# A minibinder against a bacterial FAS1-like dehydratase domain-containing protein

The starting design is an 87-residue minibinder: GKKSVRVRLNFDYPGIPNEDSADDEDAKHSKVKAEVFIGDDDEPFDDDDLVQTFEADDGDSAAALAFPALLALMEASRLQFLLLLLS

Its target is a FAS1-like dehydratase domain-containing protein: MSAIETIGTGFTWDELPVGRKFKTYGRTITEADIVNFISATGMLEVLFTNKEFLRDAGFDGRLVPGGQVFCMAEGLLFQTALQGVGVAFLNMELDIKGPTYAGDTIHVEVEVIESRPSKGKPGMGLVRTRNQVVKQDGSVVMIYTPLRLVKGRENLHA

Computed backbone of the complex, before any changes:
Amino acid sequence: MSAIETIGTGFTWDELPVGRKFKTYGRTITEADIVNFISATGMLEVLFTNKEFLRDAGFDGRLVPGGQVFCMAEGLLFQTALQGVGVAFLNMELDIKGPTYAGDTIHVEVEVIESRPSKGKPGMGLVRTRNQVVKQDGSVVMIYTPLRLVKGRENLHA
Amino acid sequence: GKKSVRVRLNFDYPGIPNEDSADDEDAKHSKVKAEVFIGDDDEPFDDDDLVQTFEADDGDSAAALAFPALLALMEASRLQFLLLLLS
């Protein structure tokens, strides 16, 4: 055997039975994260660029765009459970439950709610999870239910 | 109850079944549909709460597939702030 082993591969669909639960480590969202996101996406709206606008409306802090919370939650999963195993994002329902501000730390809590073999892609599976984005104080700021086509064990080496 | 901003996103790809999609048959092009709702917290999605729809397929341009999802998330972010003002 001469091949160097690749480590850090995420879960294959057969490792994701209905009812399996797991969570990521947390990530603190900084003002720099917000600046980078709104600059890259063009979300240069006063809600996200102008603290005096928010202060005048009665809010103290720097609001994180709801779309950024979703992207960063997905990032926490892509570096772990989804690493190298996701084939296609198919659909989701997403519900914004509350605000997130710079300085908040988020993590993702996941429960597998569907897991079945794909009819059109042999060896792969369709996996739906219920993902909760949770802040440092235990409050849930976002819930979403992505359905993904996920590799099986044989697909990792093809 | 409490109102929340909600998003439904669906992608269809040729040759990849999407059993939750109305277009889970043999699609000739990749398609995306993104829908933004303002609805009651903890209730199922209700089509009467639909605020805006963004759609595309790659028959016109491959770059067009990313835009509806981005636009829906941008609108959801803006609407999130409006709900904060009302709370």

The binder's first strand pairs, backbone to backbone, with the target strand from L90 to I96. The following loop reaches toward target R116 and R128, while a helix lies across target M43, L47, F59 and F70. Every structure and outcome here reflects a computational prediction, not a laboratory measurement.

Each step makes swaps in the baseline, the best binder so far.

## The paired strand and nearby loops

Step 1 swaps S to R at position 4, R to K at 6 and P to Y at 17. Binder S4 grazes the target, R6 salt-bridges target D95, and P17 touches target G120. The variant is predicted to perform on par with the baseline. The arginine reaches target K97 and the tyrosine meets target L90, L126 and L147, gains perhaps offset by the lost salt bridge.

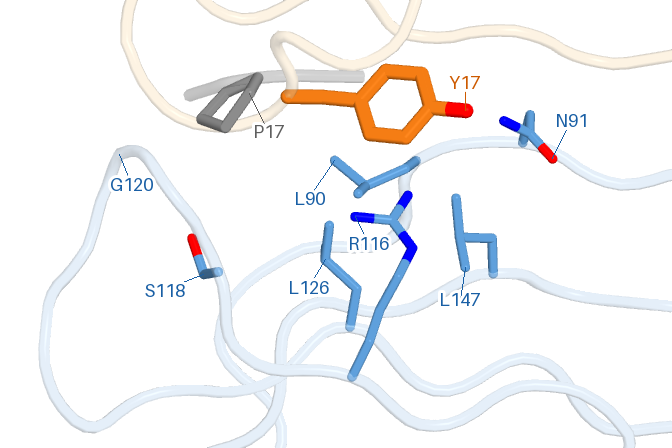
P to Y at position 17, old side chain gray and new orange, with target residues including L90, L126 and L147 in blue. Here and below, any dashes link polar atoms that lie close in one sampled model; a bond that most other predictions lack is treated as absent in the text.

Step 2 swaps L to Y at position 9, F to N at 11 and Y to E at 13. The old residues cover target A88, F89, L90 and M92. This variant is expected to bind far less strongly. Backbone pairing survives, but the glutamate hardly reaches target A88 and the asparagine gives up packing against target F89, suggesting that pairing needs support from side chains.

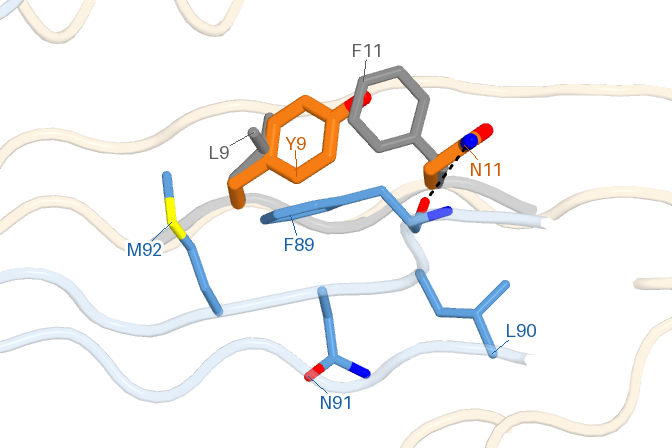
L to Y at position 9 and F to N at 11, beside target F89 through M92.

Step 3 swaps L to I at position 9, F to W at 45 and A to V at 56. The leucine touches target F89 and M92, the phenylalanine touches target E93, and the alanine has no lasting contact. Predicted affinity turns out higher, and this becomes the baseline. The isoleucine keeps target M92, while the tryptophan spans target E93 and L94. Its larger ring may help, though no swap is isolated.

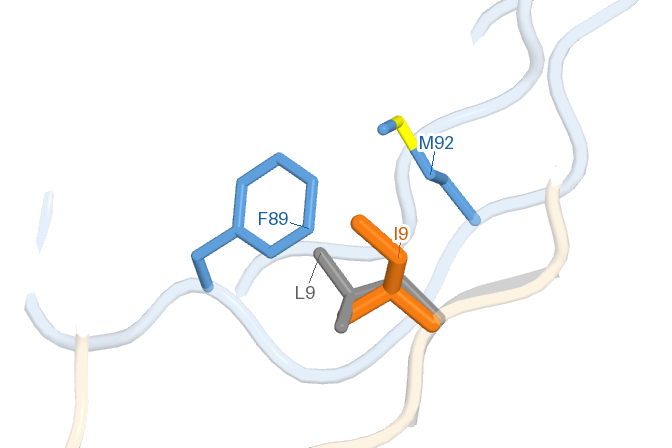
L to I at position 9, beside target F89 and M92.

Step 4 swaps I to L at position 9, N to Q at 10 and E to D at 19. The old residues touch target M92, N91 and the S118 to G120 loop, respectively. Modelled performance matches the baseline. The strand contacts persist, and the shorter aspartate salt-bridges target R116, possibly compensating for leaving its former partners.

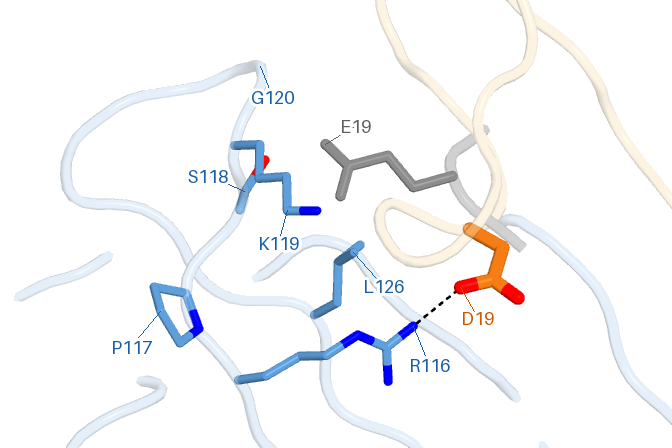
E to D at position 19, near target R116, S118 and K119.

Step 5 swaps R to F at position 6, R to A at 8 and N to A at 18. The arginines salt-bridge target D95 and E93, and the asparagine rests on target L90. The variant is predicted to bind less strongly. Both bridges and the asparagine's contact vanish, although the phenylalanine still touches target D95. This acidic stretch plausibly prefers positive partners.

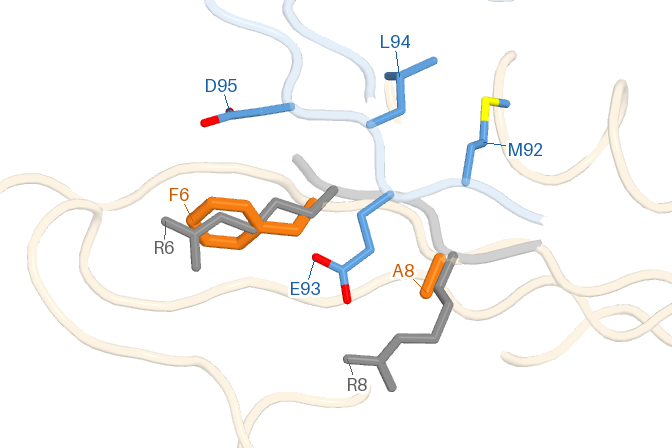
R to F at position 6 and R to A at 8, opposite target E93 and D95.

## The strand, loops and helix together

Step 6 swaps Y to I at position 13, M to Q at 74 and F to Y at 81. Binder Y13 covers target A88 and L90 and hydrogen-bonds to the target F89 backbone. The methionine touches target M43, and the phenylalanine target L47, L54, F59 and L63. Computed affinity is lower. The glutamine keeps its neighbor and the new tyrosine bonds to the target V64 backbone, but the isoleucine scarcely makes contact, a plausible source of the loss.

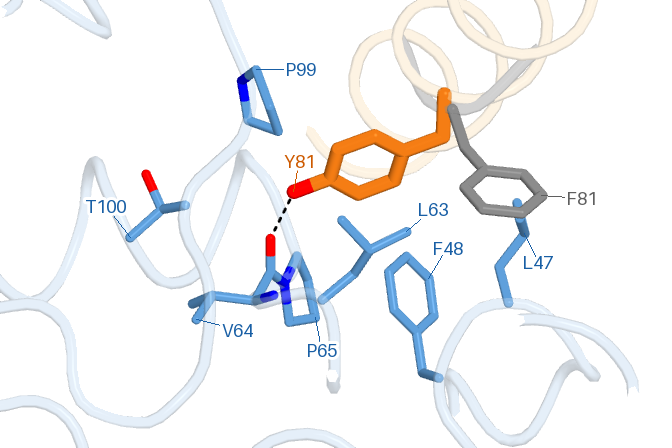
F to Y at position 81, among target L47, F48, L63 and V64.

Step 7 swaps R to K at position 8, F to Y at 11 and Y to Q at 13, which contact target E93 and A88 through L90. The prediction puts this variant below the baseline. The salt bridge and hydrogen bonds at these positions survive, but their packing against target A88 and L90 goes, suggesting that nonpolar coverage matters.

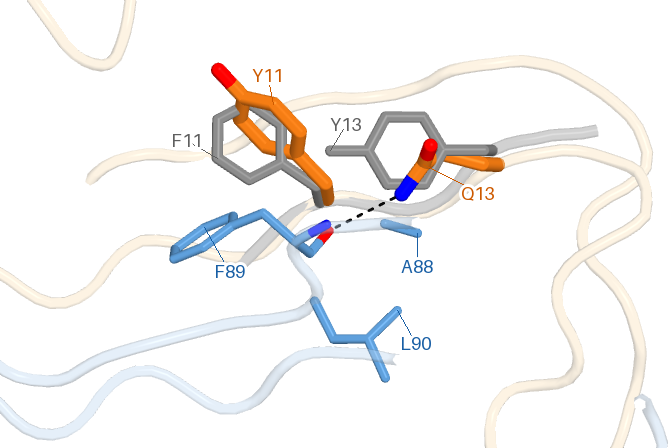
Y to Q at position 13 and F to Y at 11, beside target A88 through L90.

Step 8 swaps R to Y at position 6, N to L at 18 and R to H at 78. The arginines salt-bridge target D95 and E45, and the asparagine touches target L90. The variant is expected to bind much less strongly. The leucine keeps that contact, but neither new ring forms a salt bridge, so lost charge pairing is a likely cause.

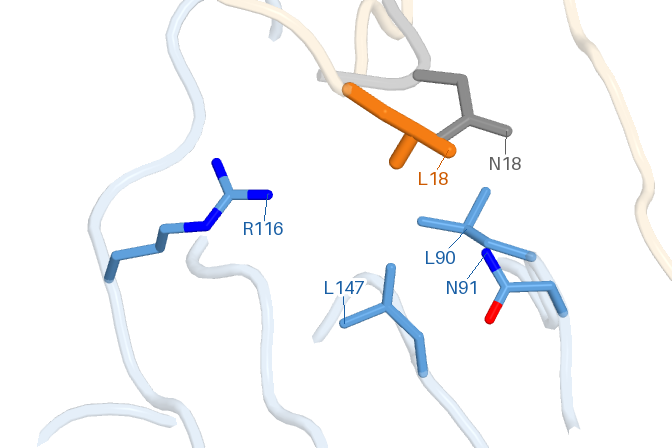
N to L at position 18, near target L90 and N91, with the old binder overlaid on the new pose.

Step 9 swaps I to M at position 9, Y to G at 13 and F to Y at 81. These contact target M92, A88 through L90, and the patch around target L47, respectively. Predicted affinity turns out far lower. The methionine holds its contacts and the tyrosine again bonds to target V64, but the glycine has no stable partner, which points toward the missing ring at 13.

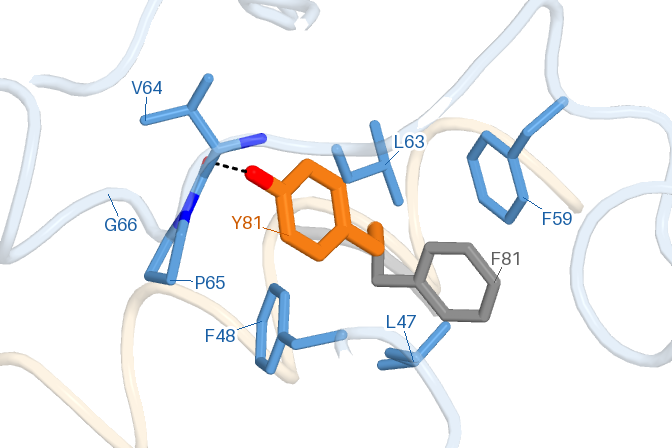
F to Y at position 81, among target L47, F59, L63 and V64.

Step 10 swaps D to E at position 41, L to F at 70 and L to K at 73. The aspartate salt-bridges target K97, binder L70 has no regular contact, and binder L73 rests on target F70. Modelled performance is worse than the baseline's. The binder shifts, the bridge breaks, and neither new helix residue engages. A charged lysine probably suits this aromatic surface poorly.

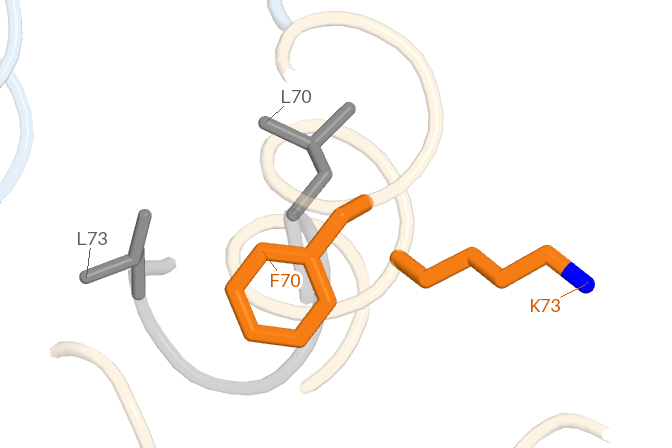
L to K at position 73 and L to F at 70, with the old binder overlaid on the new pose.

Step 11 swaps V to R at position 7, E to Q at 19 and W to N at 45. The valine pairs with the target L94 backbone, the glutamate holds the target S118 loop, and the tryptophan covers target E93 and L94. The variant is predicted to bind far less strongly. It cannot be placed reliably, so contacts offer no explanation, though losing hydrophobic support around the strand might contribute.

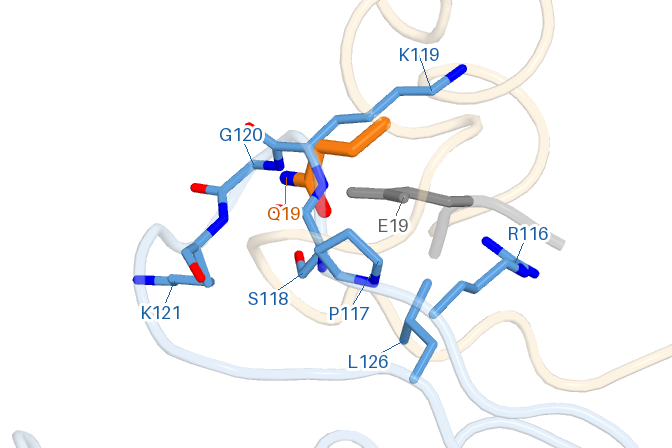
E to Q at position 19, near target R116 through K121, with the variant overlaid on the earlier pose.

Step 12 swaps V to L at position 7, I to F at 9 and E to D at 19, which contact target L94, M92 and the S118 loop. Computed affinity is essentially unchanged. Pairing holds, the leucine adds packing against target L94, and the aspartate only brushes target R116. Both strand positions seem to accept larger hydrophobic groups.

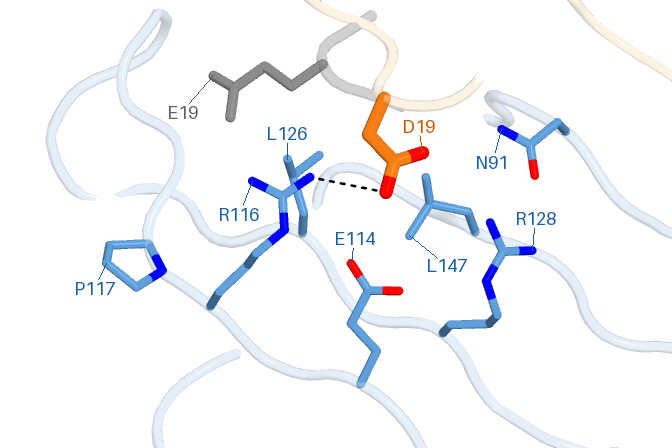
E to D at position 19, near target E114, R116 and R128.

Step 13 swaps L to Y at position 73, R to N at 78 and Q to L at 80. Together the old residues engage target F70, E45, I96 and G98. The variant is predicted to perform worse than the baseline. The binder shifts and the new residues make glancing contact at most. Other helix residues meet target F70 and L47, apparently without making up the loss.

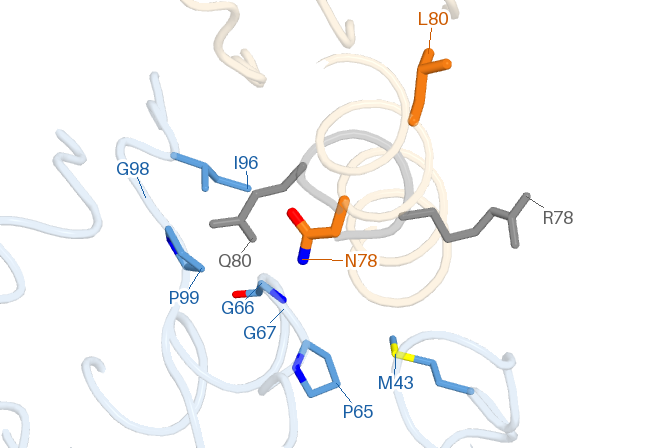
R to N at position 78 and Q to L at 80, near target P65, G66 and I96.

## The strand and the interface margins

Step 14 swaps R to M at position 8, N to T at 18 and D to E at 41, which contact target E93, L90 and K97. The variant is expected to bind less strongly. The glutamate keeps its salt bridge, but the methionine touches target E93 without one, and the threonine only skims target L90. Either loss could matter.

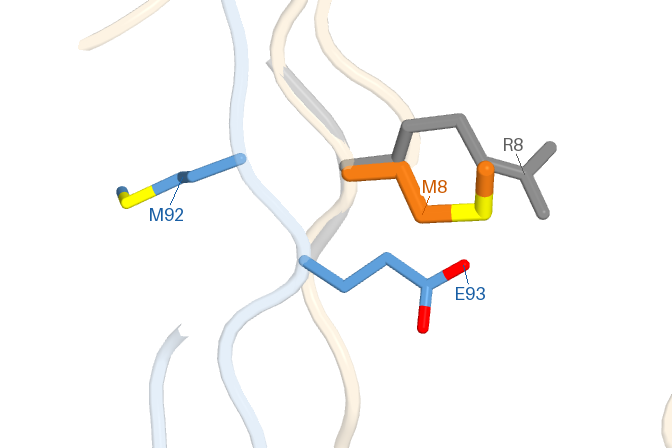
R to M at position 8, beside target M92 and E93.

Step 15 swaps E to A at position 43, Q to K at 52 and G to A at 59, none in lasting contact with the target. Predicted affinity turns out higher, and this becomes the baseline. The new residues also stay clear, while binder L73 gains target L94 and binder Q80 loses its bond to target G98. The contacts do not clearly explain the gain, which might reflect the binder's own fold or charge.

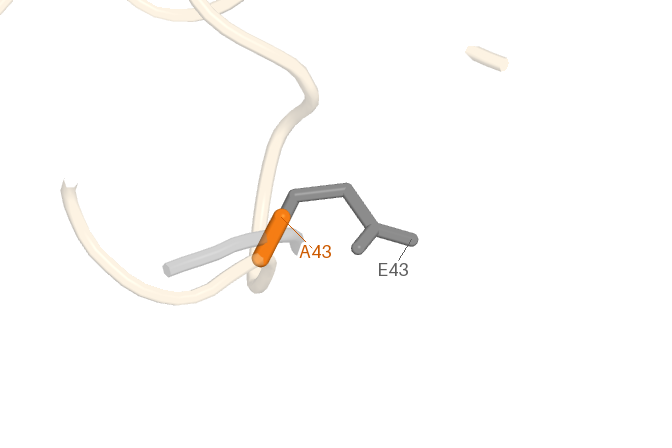
E to A at binder position 43.

Step 16 swaps F to Y at position 11, Y to H at 13 and M to V at 74, which cover target A88 through L90 and M43. Modelled performance falls below the baseline's. The valine adds target F48, but the new rings no longer press against target A88 or L90, probably the same weakness as in step 7.

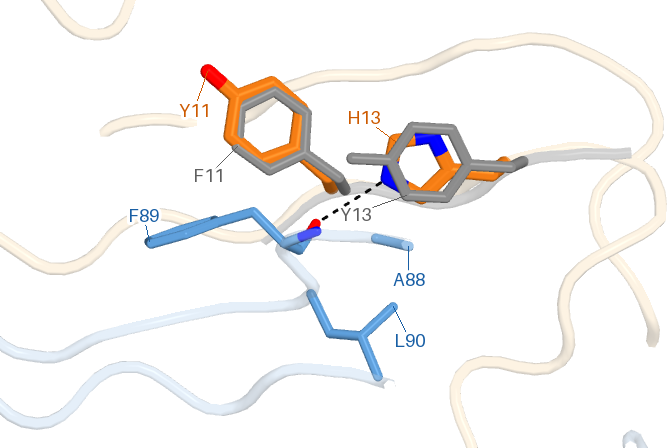
Y to H at position 13 and F to Y at 11, beside target A88 through L90.

## The whole interface

The best design carries the swaps from steps 3 and 15, has a confidently modelled interface, and is predicted to perform far better than the start: GKKSVRVRINFDYPGIPNEDSADDEDAKHSKVKAEVFIGDDDAPWDDDDLVKTFEVDDADSAAALAFPALLALMEASRLQFLLLLLS

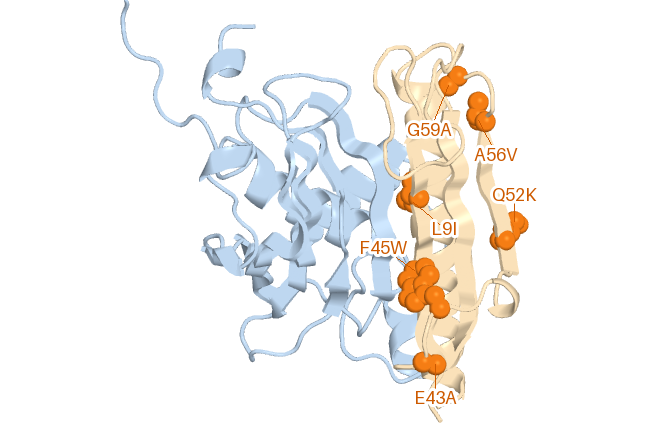
The final complex, target pale blue and binder pale orange, with side chains that differ from the start as orange spheres.

Because swaps always come in groups, single-position preferences are inferences. The predictions favor a strand paired along target L90 to I96, with hydrophobic residues at binder positions 7 and 9, a positive charge at 6 and arginine at 8 facing target D95 and E93, and binder W45 alongside. They favor binder F11 and Y13 over target A88 through L90, and keeping binder N18 and D41, while position 19 accepts either acid.

On the binder's helix, they favor nonpolar L73, M74 and F81 against the target's hydrophobic surface, with R78 and Q80 retained. They disfavor trading the strand's arginines for neutral residues, putting lysine or tyrosine at 73, and replacing binder Y13, since every variant without it fares worse in the predictions.